# Substitutions in an antibody Fv against a DUF952 protein

The starting design was an antibody Fv modelled against a DUF952 domain-containing protein from Pseudomonadota. Every structure and binding effect described here was computed, and none was measured.

Target sequence: MTDETAYKILTAPQFAALQAGRFEGAPVDVADGYIHLSTAAQLDETLAKHFAGQDGLVIAAVPLAPLGEALRWEVSRGGALFPHFYGRLEMRHVSASTALSRDAQGRALLP

Starting design: VH: QVQLVQSGAEVKKPGSSVKVSCKASGGTSILRWIHWVRQAPGQGLEWMGEIDAFDGDTDYNQRFKGRVTITADESTSTAYMELSSLRSEDTAVYYCARPEPGYPGTIIAIWGQGTLVTVSS VL: DIVMTQTPLSLSVTPGQPASISCRSSQSFPEEMSGYVLHWYLQKPGQSPQLLIYEASNRYSGVPDRFSGSGSGTDFTLKISRVEAEDVGVYYCMQFDDYTVTFGQGTKLEIK

Predicted starting complex, target first:
Amino acid sequence: MTDETAYKILTAPQFAALQAGRFEGAPVDVADGYIHLSTAAQLDETLAKHFAGQDGLVIAAVPLAPLGEALRWEVSRGGALFPHFYGRLEMRHVSASTALSRDAQGRALLP
Amino acid sequence: QVQLVQSGAEVKKPGSSVKVSCKASGGTSILRWIHWVRQAPGQGLEWMGEIDAFDGDTDYNQRFKGRVTITADESTSTAYMELSSLRSEDTAVYYCARPEPGYPGTIIAIWGQGTLVTVSS
Amino acid sequence: DIVMTQTPLSLSVTPGQPASISCRSSQSFPEEMSGYVLHWYLQKPGQSPQLLIYEASNRYSGVPDRFSGSGSGTDFTLKISRVEAEDVGVYYCMQFDDYTVTFGQGTKLEIK
């Protein structure tokens, strides 16, 4: 129940590609063969570790239940489970999106 | 399908260093996690460390920390493992290995052919 | 540090008979629901290791269905329902934990 929505961090060009139906995945998604997603609890660490200093990011909410069997919870090398989508991410999967902004504590605001 | 091809066997003196290469071939594979595992004669498998070649992040077995350096060159799809201050007990076959695309990254499925490093005086 | 203990270390089996290899972790897998971090490998004589079972129970591509894996927590088992001559080699379990990988010491399987 509680992590029933995960999030994709996208650059502005990647989000534009997603809106146009042409998103094939971020470079790491293509390399690994699945779409990397983050839970709400994982989002700030992912931003800090992999997107530090980048502006113009978009956070897309992706409800997990509709992904069905293409959703897998898989262990990262740090020991935490991350949701991976073994499919092509399209706008029909996105329930909401917003440009990245942060609260007073520096935490990403969810769409 | 991605294949890993390693550099050839080496004979080294104690106190020197060795650098083994591991080249991905069989497509335009972007290197991600590359692991290094060694096997001394008649012994089991021993994990040495790994690199995420995409961002250069590394993790090492504490036993080897300070003596092993793992690097990658994305432009040539090649990872390297350098072991310094060699001792006779470092004589082993050194393997590189990686996940297969489409499987979770913790599942090491693709292995190089191995590189024999012999350390003798 | 995690220690992976395999039992037995050596196994001699009559062709056509079953074989069973245990793997015990010195520590429980963190947040384990299905053995996500436990995998099995076979190293045939003179070859690189090859993946057999991933995530405790899933057969890797091309692995015959006579191989199966099970277990959770700290105890895992690899079974071969009918051993064949081509199954000779050393079997290793392997665990991921906190960015590190640990192999068991290996189980050598031979044919009587």

Residues are numbered sequentially along each chain, not by an antibody scheme.

The Fv sat across two patches. On a short target helix, heavy Ile30, Arg32 and Phe54 covered target Pro27, Val28, Ala31 and Asp32, with a salt bridge between heavy Arg32 and target Asp32. The other patch was a strand and loop running from target Glu74 to Gly78. There, target Arg77 paired with heavy Glu50, Asp57 and Asp59 and lay against heavy Trp33, light Phe96 and light Tyr99. Nearby, light Tyr36, light Val37 and heavy Thr106 rested on target Val75.

## 1. Heavy position 33

Tyrosine in place of heavy Trp33 improved predicted binding. Both rings packed against target Arg77 from CDR-H1, so the contacts did not explain the difference, though the smaller ring may have fitted more easily beside the arginine. This design became the current lead.

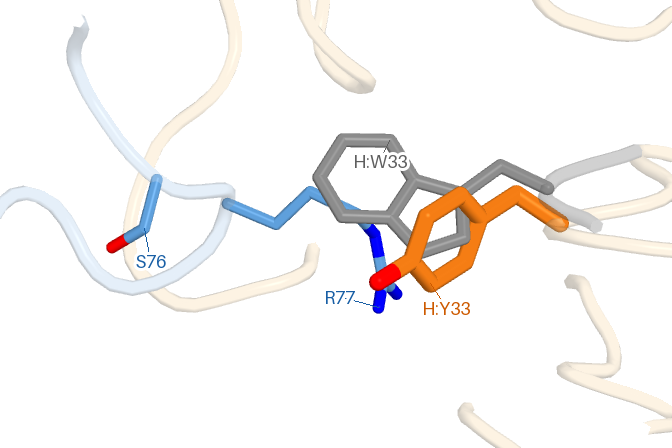
Tyrosine (orange) in place of heavy Trp33 (gray), with target Ser76 and Arg77 in blue. Dashes in these pictures mark polar contacts in a single prediction; only those that persist from model to model count as bonds in the text.

## 2. Light position 97

With tyrosine in place of light Asp97, computed binding went up. The CDR-L3 aspartate had made no lasting contact, whereas the tyrosine lay against target Gly79, whose lack of a side chain can let a ring approach the backbone.

Elsewhere, heavy Phe54 reached target Ala31, light Met33 took over from light Val37 on target Val75, and light Asp98 gained a backbone hydrogen bond with target Arg77. The substitution was carried forward.

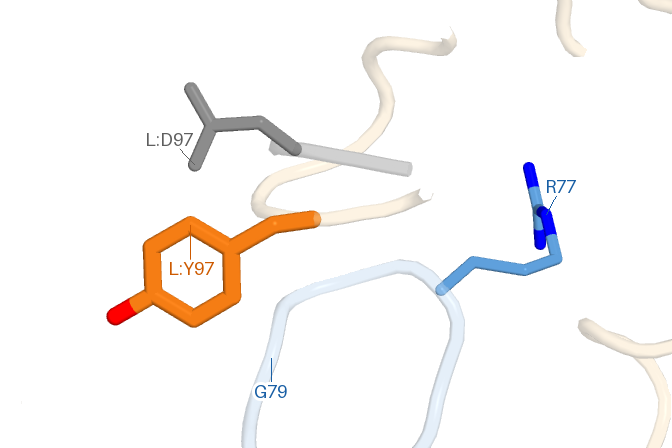
Tyrosine in place of light Asp97, with target Arg77 and Gly79.

## 3. Light position 36

Threonine in place of light Tyr36 left predicted binding about unchanged. The CDR-L1 tyrosine had covered target Val75 and Leu81, and threonine kept only the valine contact. A large ring therefore seemed dispensable here. The current lead retained tyrosine.

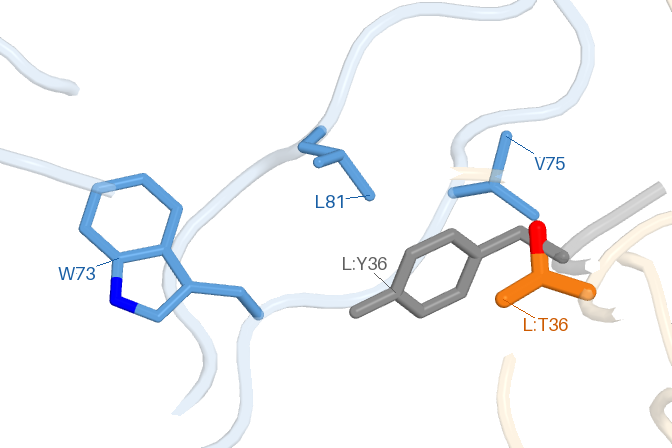
Threonine in place of light Tyr36, with target Trp73, Val75 and Leu81.

## 4. Light position 99

Asparagine in place of light Tyr99 was predicted to diminish binding. This CDR-L3 position kept its backbone hydrogen bond with target Arg77 but lost its packing against target Arg77 and Gly78 and its hydrogen bond to target Lys49. A new bond from light Tyr36 to the backbone of target Trp73 apparently did not compensate, and the design was set aside.

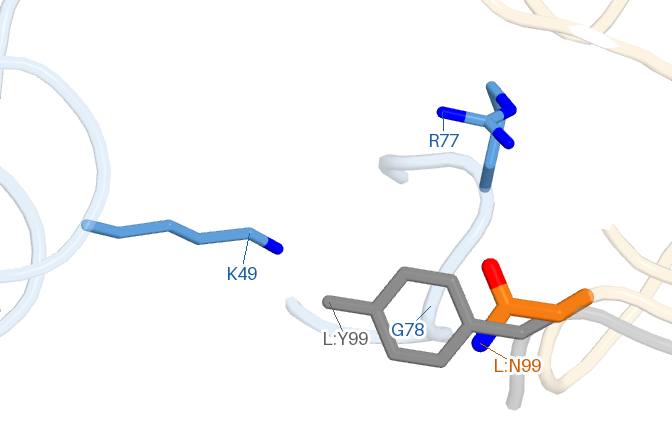
Asparagine in place of light Tyr99, with target Lys49, Arg77 and Gly78.

## 5. Heavy positions 54 and 101

A design with valine in place of heavy Phe54 and lysine in place of heavy Pro101 was predicted to bind better. In CDR-H2, valine kept the contact with target Val28 but gave up target Pro27 and Ala31. In CDR-H3, proline had only grazed target Ala31 and Asp32, while lysine hydrogen-bonded to the backbone of target Val30 and packed against target Gly33. Light Tyr99 lost its bond to target Lys49.

A lysine amine suits the exposed carbonyls at the end of a helix, although this pair could not separate the two effects. Both substitutions entered the current lead.

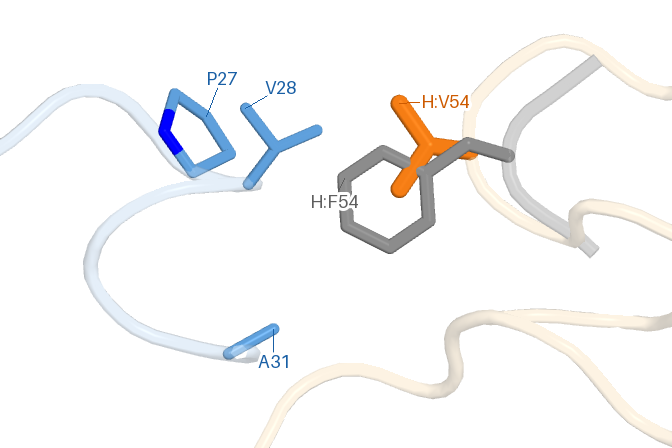
Valine in place of heavy Phe54, with target Pro27, Val28 and Ala31.

## 6. Light position 36

Lysine in place of light Tyr36 was expected neither to help nor to hurt. Lysine covered target Val75 and Leu81 as the ring had, and added a hydrogen bond to the backbone of target Trp73. Light Glu32 also reached target Leu81, and light Tyr99 regained its bond to target Lys49. The cost of ordering a flexible, charged side chain may have offset these gains. The current lead stood.

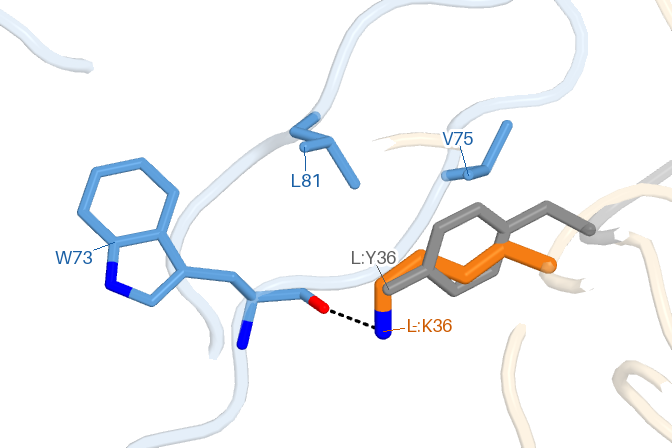
Lysine in place of light Tyr36, with target Trp73, Val75 and Leu81.

## 7. Heavy position 55 and light position 97

With phenylalanine in place of heavy Asp55 and leucine in place of light Tyr97, computed binding stayed about level. The CDR-H2 aspartate had only brushed target His50, whereas phenylalanine packed against target His50 and Val28. Leucine lost the tyrosine's packing on target Gly79, merely skimming it and target Arg77. A gain and a loss may have cancelled, and neither substitution was kept.

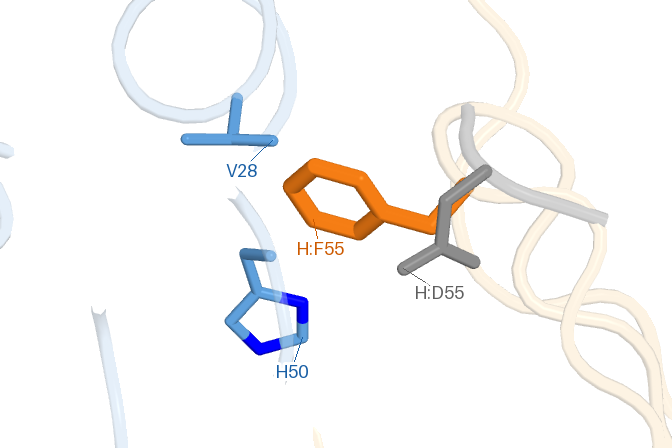
Phenylalanine in place of heavy Asp55, with target Val28 and His50.

## 8. Heavy position 101 and light position 98

Proline in place of heavy Lys101, together with glycine in place of light Asp98, sharply reduced predicted binding. Proline exchanged the bond to target Val30 and the packing on target Gly33 for glancing contact with target Ala31 and Asp32. Glycine preserved the backbone bond with target Arg77 but may have loosened CDR-L3. The loss could not be divided between them, and both were dropped.

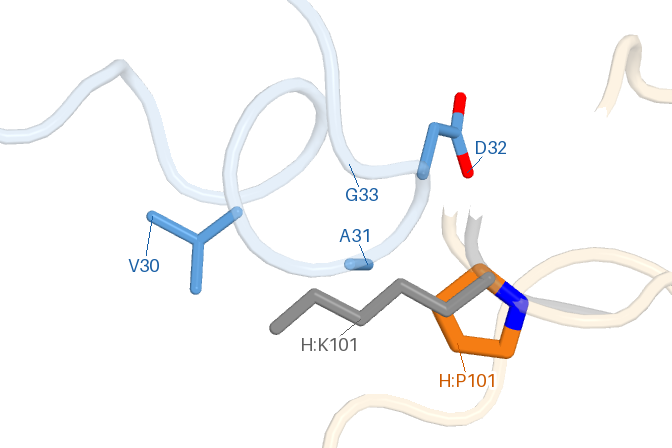
Proline in place of heavy Lys101, with target Val30, Ala31, Asp32 and Gly33.

## 9. Heavy position 101

Valine in place of heavy Lys101 was expected to hurt binding. Short and unable to donate a side-chain hydrogen bond, valine only skirted target Val30 through Gly33. This single substitution supported the inference that lysine's reach and its bond to the target backbone mattered. Lysine stayed in the current lead, even though the valine design restored the bond between light Tyr99 and target Lys49.

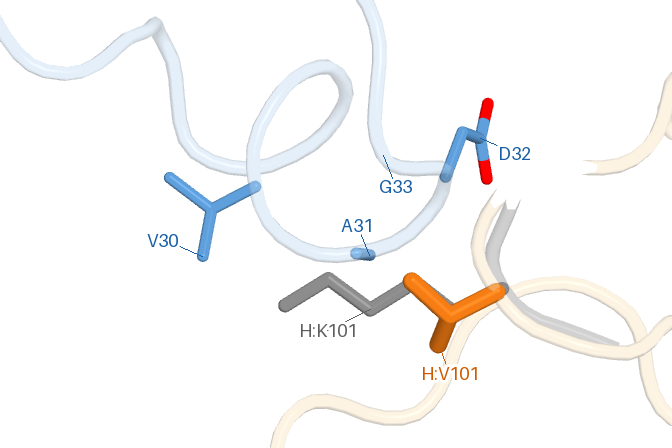
Valine in place of heavy Lys101, with target Val30, Ala31, Asp32 and Gly33.

## 10. Heavy positions 32 and 103

With tyrosine in place of heavy Arg32 and tryptophan in place of heavy Tyr103, the Fv was predicted to bind far worse. The CDR-H1 arginine had packed along the target helix and paired with target Asp32, and the CDR-H3 tyrosine had made a backbone hydrogen bond to target Tyr34. The variant could not be placed reliably, so its contacts were unknown. Losing the charge pair or crowding CDR-H3 could have contributed. Neither substitution was retained.

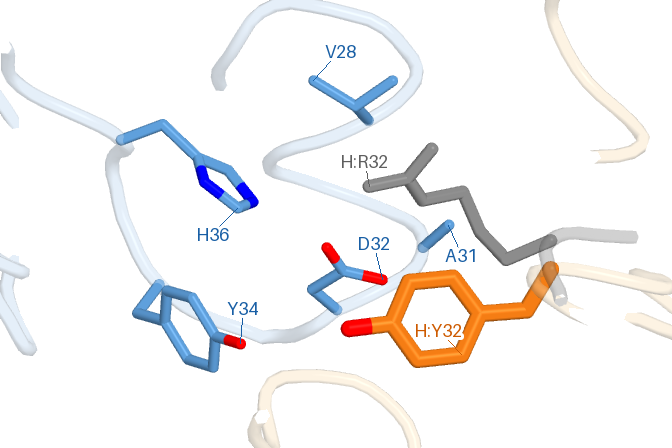
Tyrosine in place of heavy Arg32, laid onto the earlier design's pose, with target Val28, Ala31, Asp32, Tyr34 and His36.

## 11. Heavy positions 55 and 106

Threonine in place of heavy Asp55 and glutamate in place of heavy Thr106 sent computed binding steeply down. The aspartate had scarcely met target His50, while heavy Thr106 in CDR-H3 had rested against target Arg77. No dependable binding arrangement emerged to explain the loss. Another acid may have been poorly tolerated near target Glu74, but that remained conjecture. The current lead was kept.

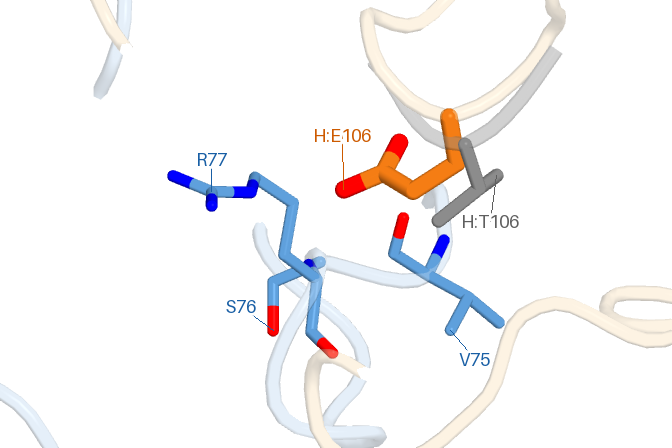
Glutamate in place of heavy Thr106, with target Val75, Ser76 and Arg77.

## 12. Light position 99

Serine in place of light Tyr99 reduced predicted binding. Like asparagine, it held the backbone bond with target Arg77 while losing the packing on target Arg77 and Gly78. Light Met33 also came away from target Val75. Small polar residues seemed unable to replace the ring's broad surface, and tyrosine remained.

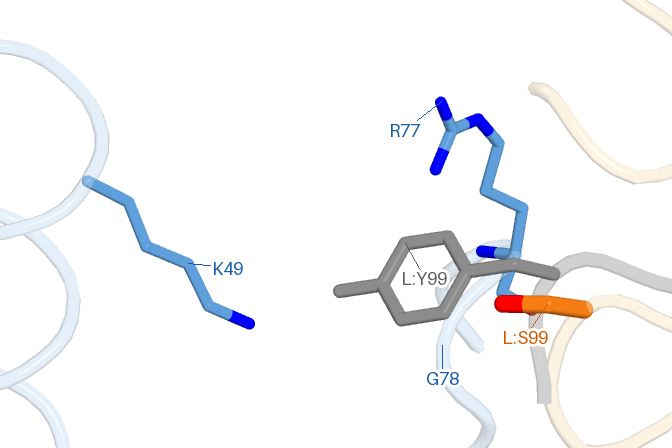
Serine in place of light Tyr99, with target Lys49, Arg77 and Gly78.

## 13. Heavy position 101 and light position 99

Phenylalanine in place of heavy Lys101, combined with tryptophan in place of light Tyr99, was predicted to diminish binding. Phenylalanine lay against target Ala31, Asp32 and Gly33 but could not bond to target Val30. Tryptophan reproduced the tyrosine's contacts with target Arg77 and Gly78. The missing hydrogen bond was a plausible cause, though a cost from the bulkier tryptophan could not be excluded. The pair was set aside.

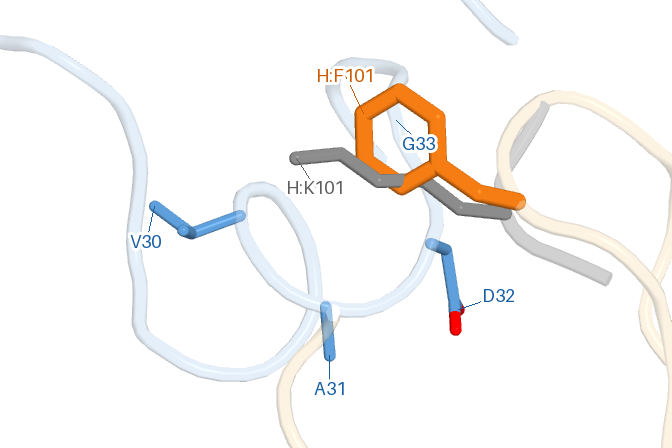
Phenylalanine in place of heavy Lys101, with target Val30, Ala31, Asp32 and Gly33.

## 14. Heavy position 103

With proline in place of heavy Tyr103, predicted binding was greatly reduced. The backbone hydrogen bond to target Tyr34 gave way to a faint contact. Proline lacks an amide hydrogen and restricts the backbone, so it may have both broken the bond and reshaped CDR-H3. New packing appeared elsewhere (heavy Lys101 on target Ala31, heavy Thr106 on target Ser76, light Met33 on target Ala80) without making up the loss. The substitution was dropped.

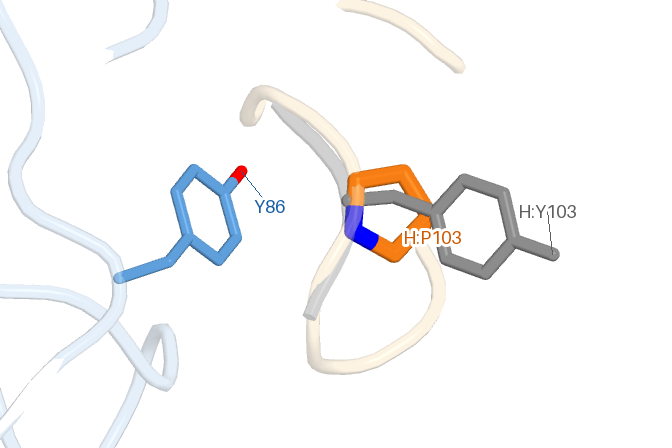
Proline in place of heavy Tyr103, with target Tyr86.

## 15. Heavy position 54 and light position 33

Phenylalanine in place of heavy Val54 and isoleucine in place of light Met33 were together predicted to boost binding. The restored ring covered target Pro27 as well as Val28. In CDR-L1, isoleucine kept methionine's contacts with target Val75 and Gly79 and added target Leu81. Light Tyr99 again bonded to target Lys49. Fuller hydrophobic packing probably contributed, although neither substitution was tested alone. This design became the current lead.

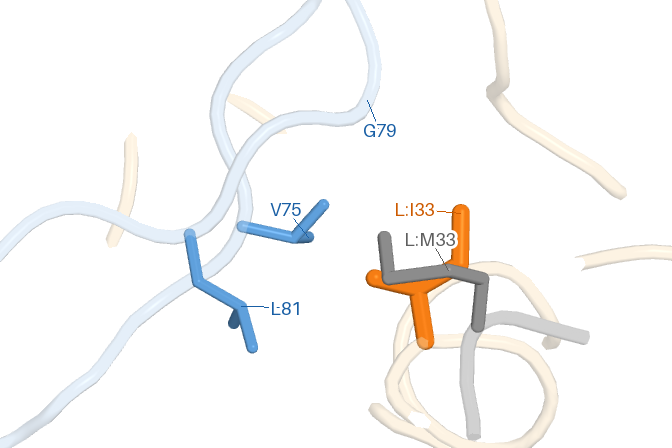
Isoleucine in place of light Met33, with target Val75, Gly79 and Leu81.

## 16. Heavy positions 101 and 106

A design with proline in place of heavy Lys101 and glutamine in place of heavy Thr106 was predicted to bind worse. Proline again lost the contacts with target Val30 and Gly33. Threonine had packed against target Ser76 and Arg77, whereas glutamine lay on target Val75 and bonded to its backbone. The salt bridge from heavy Asp59 to target Arg77 also disappeared. The losses apparently outweighed the new bond, and neither substitution was kept.

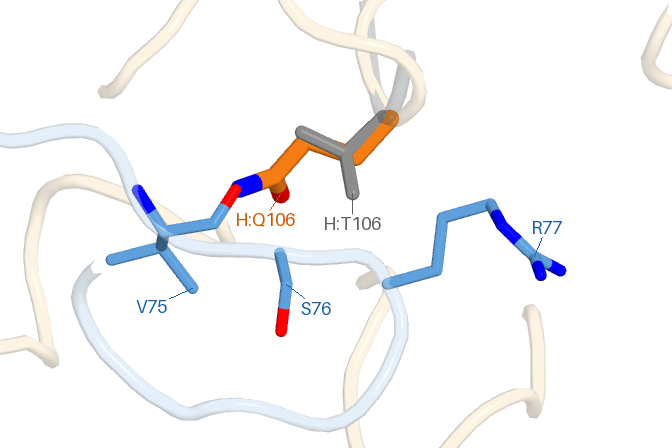
Glutamine in place of heavy Thr106, with target Val75, Ser76 and Arg77.

## 17. Heavy position 32

With asparagine in place of heavy Arg32, computed binding went down. A hydrogen bond to target Asp32 replaced both the salt bridge and the packing across target Val28, Ala31 and Asp32, suggesting that arginine's charge and length suited the helix. Elsewhere, heavy Asp52 replaced heavy Asp59 as a partner of target Arg77, and light Tyr99 touched target Lys49 without bonding to it. The current lead kept arginine.

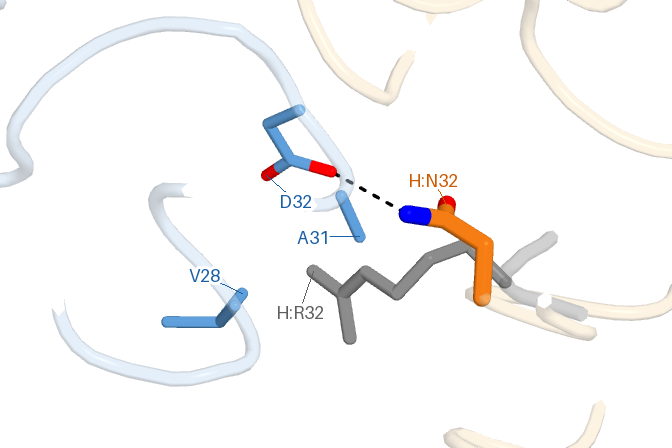
Asparagine in place of heavy Arg32, with target Val28, Ala31 and Asp32.

## The best design and what the predictions favored

Design 15 ranked highest, with a confidently modelled interface and far better predicted binding than the start. It differed from the start by heavy Tyr33, heavy Lys101, light Ile33 and light Tyr97.

Final design: VH: QVQLVQSGAEVKKPGSSVKVSCKASGGTSILRYIHWVRQAPGQGLEWMGEIDAFDGDTDYNQRFKGRVTITADESTSTAYMELSSLRSEDTAVYYCARPEKGYPGTIIAIWGQGTLVTVSS VL: DIVMTQTPLSLSVTPGQPASISCRSSQSFPEEISGYVLHWYLQKPGQSPQLLIYEASNRYSGVPDRFSGSGSGTDFTLKISRVEAEDVGVYYCMQFYDYTVTFGQGTKLEIK

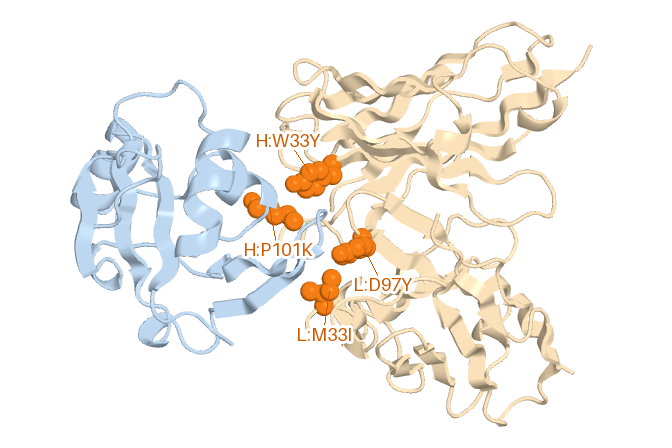
The final complex, with the target in pale blue, the binder in pale orange and side chains that differ from the start as orange spheres.

At the target helix, the predictions favored long, positively charged side chains: heavy Arg32 to pair with target Asp32, and heavy Lys101 to reach the backbone of target Val30. Around target Arg77 and its glycine-rich loop, they favored tyrosines at heavy 33, light 97 and light 99, alongside light Phe96 and the acids heavy Glu50 and Asp59. Hydrophobic heavy Phe54 and light Ile33 were favored as a pair on the flanks, while light 36 tolerated tyrosine, threonine or lysine.

The predictions argued against small polar residues at light 99, asparagine at heavy 32, nonpolar replacements for heavy Lys101 and, most strongly among single substitutions, proline at heavy 103. Tyrosine at heavy 32, tryptophan at heavy 103, glutamate at heavy 106 and glycine at light 98 also warranted caution, though each fared poorly only as part of a pair.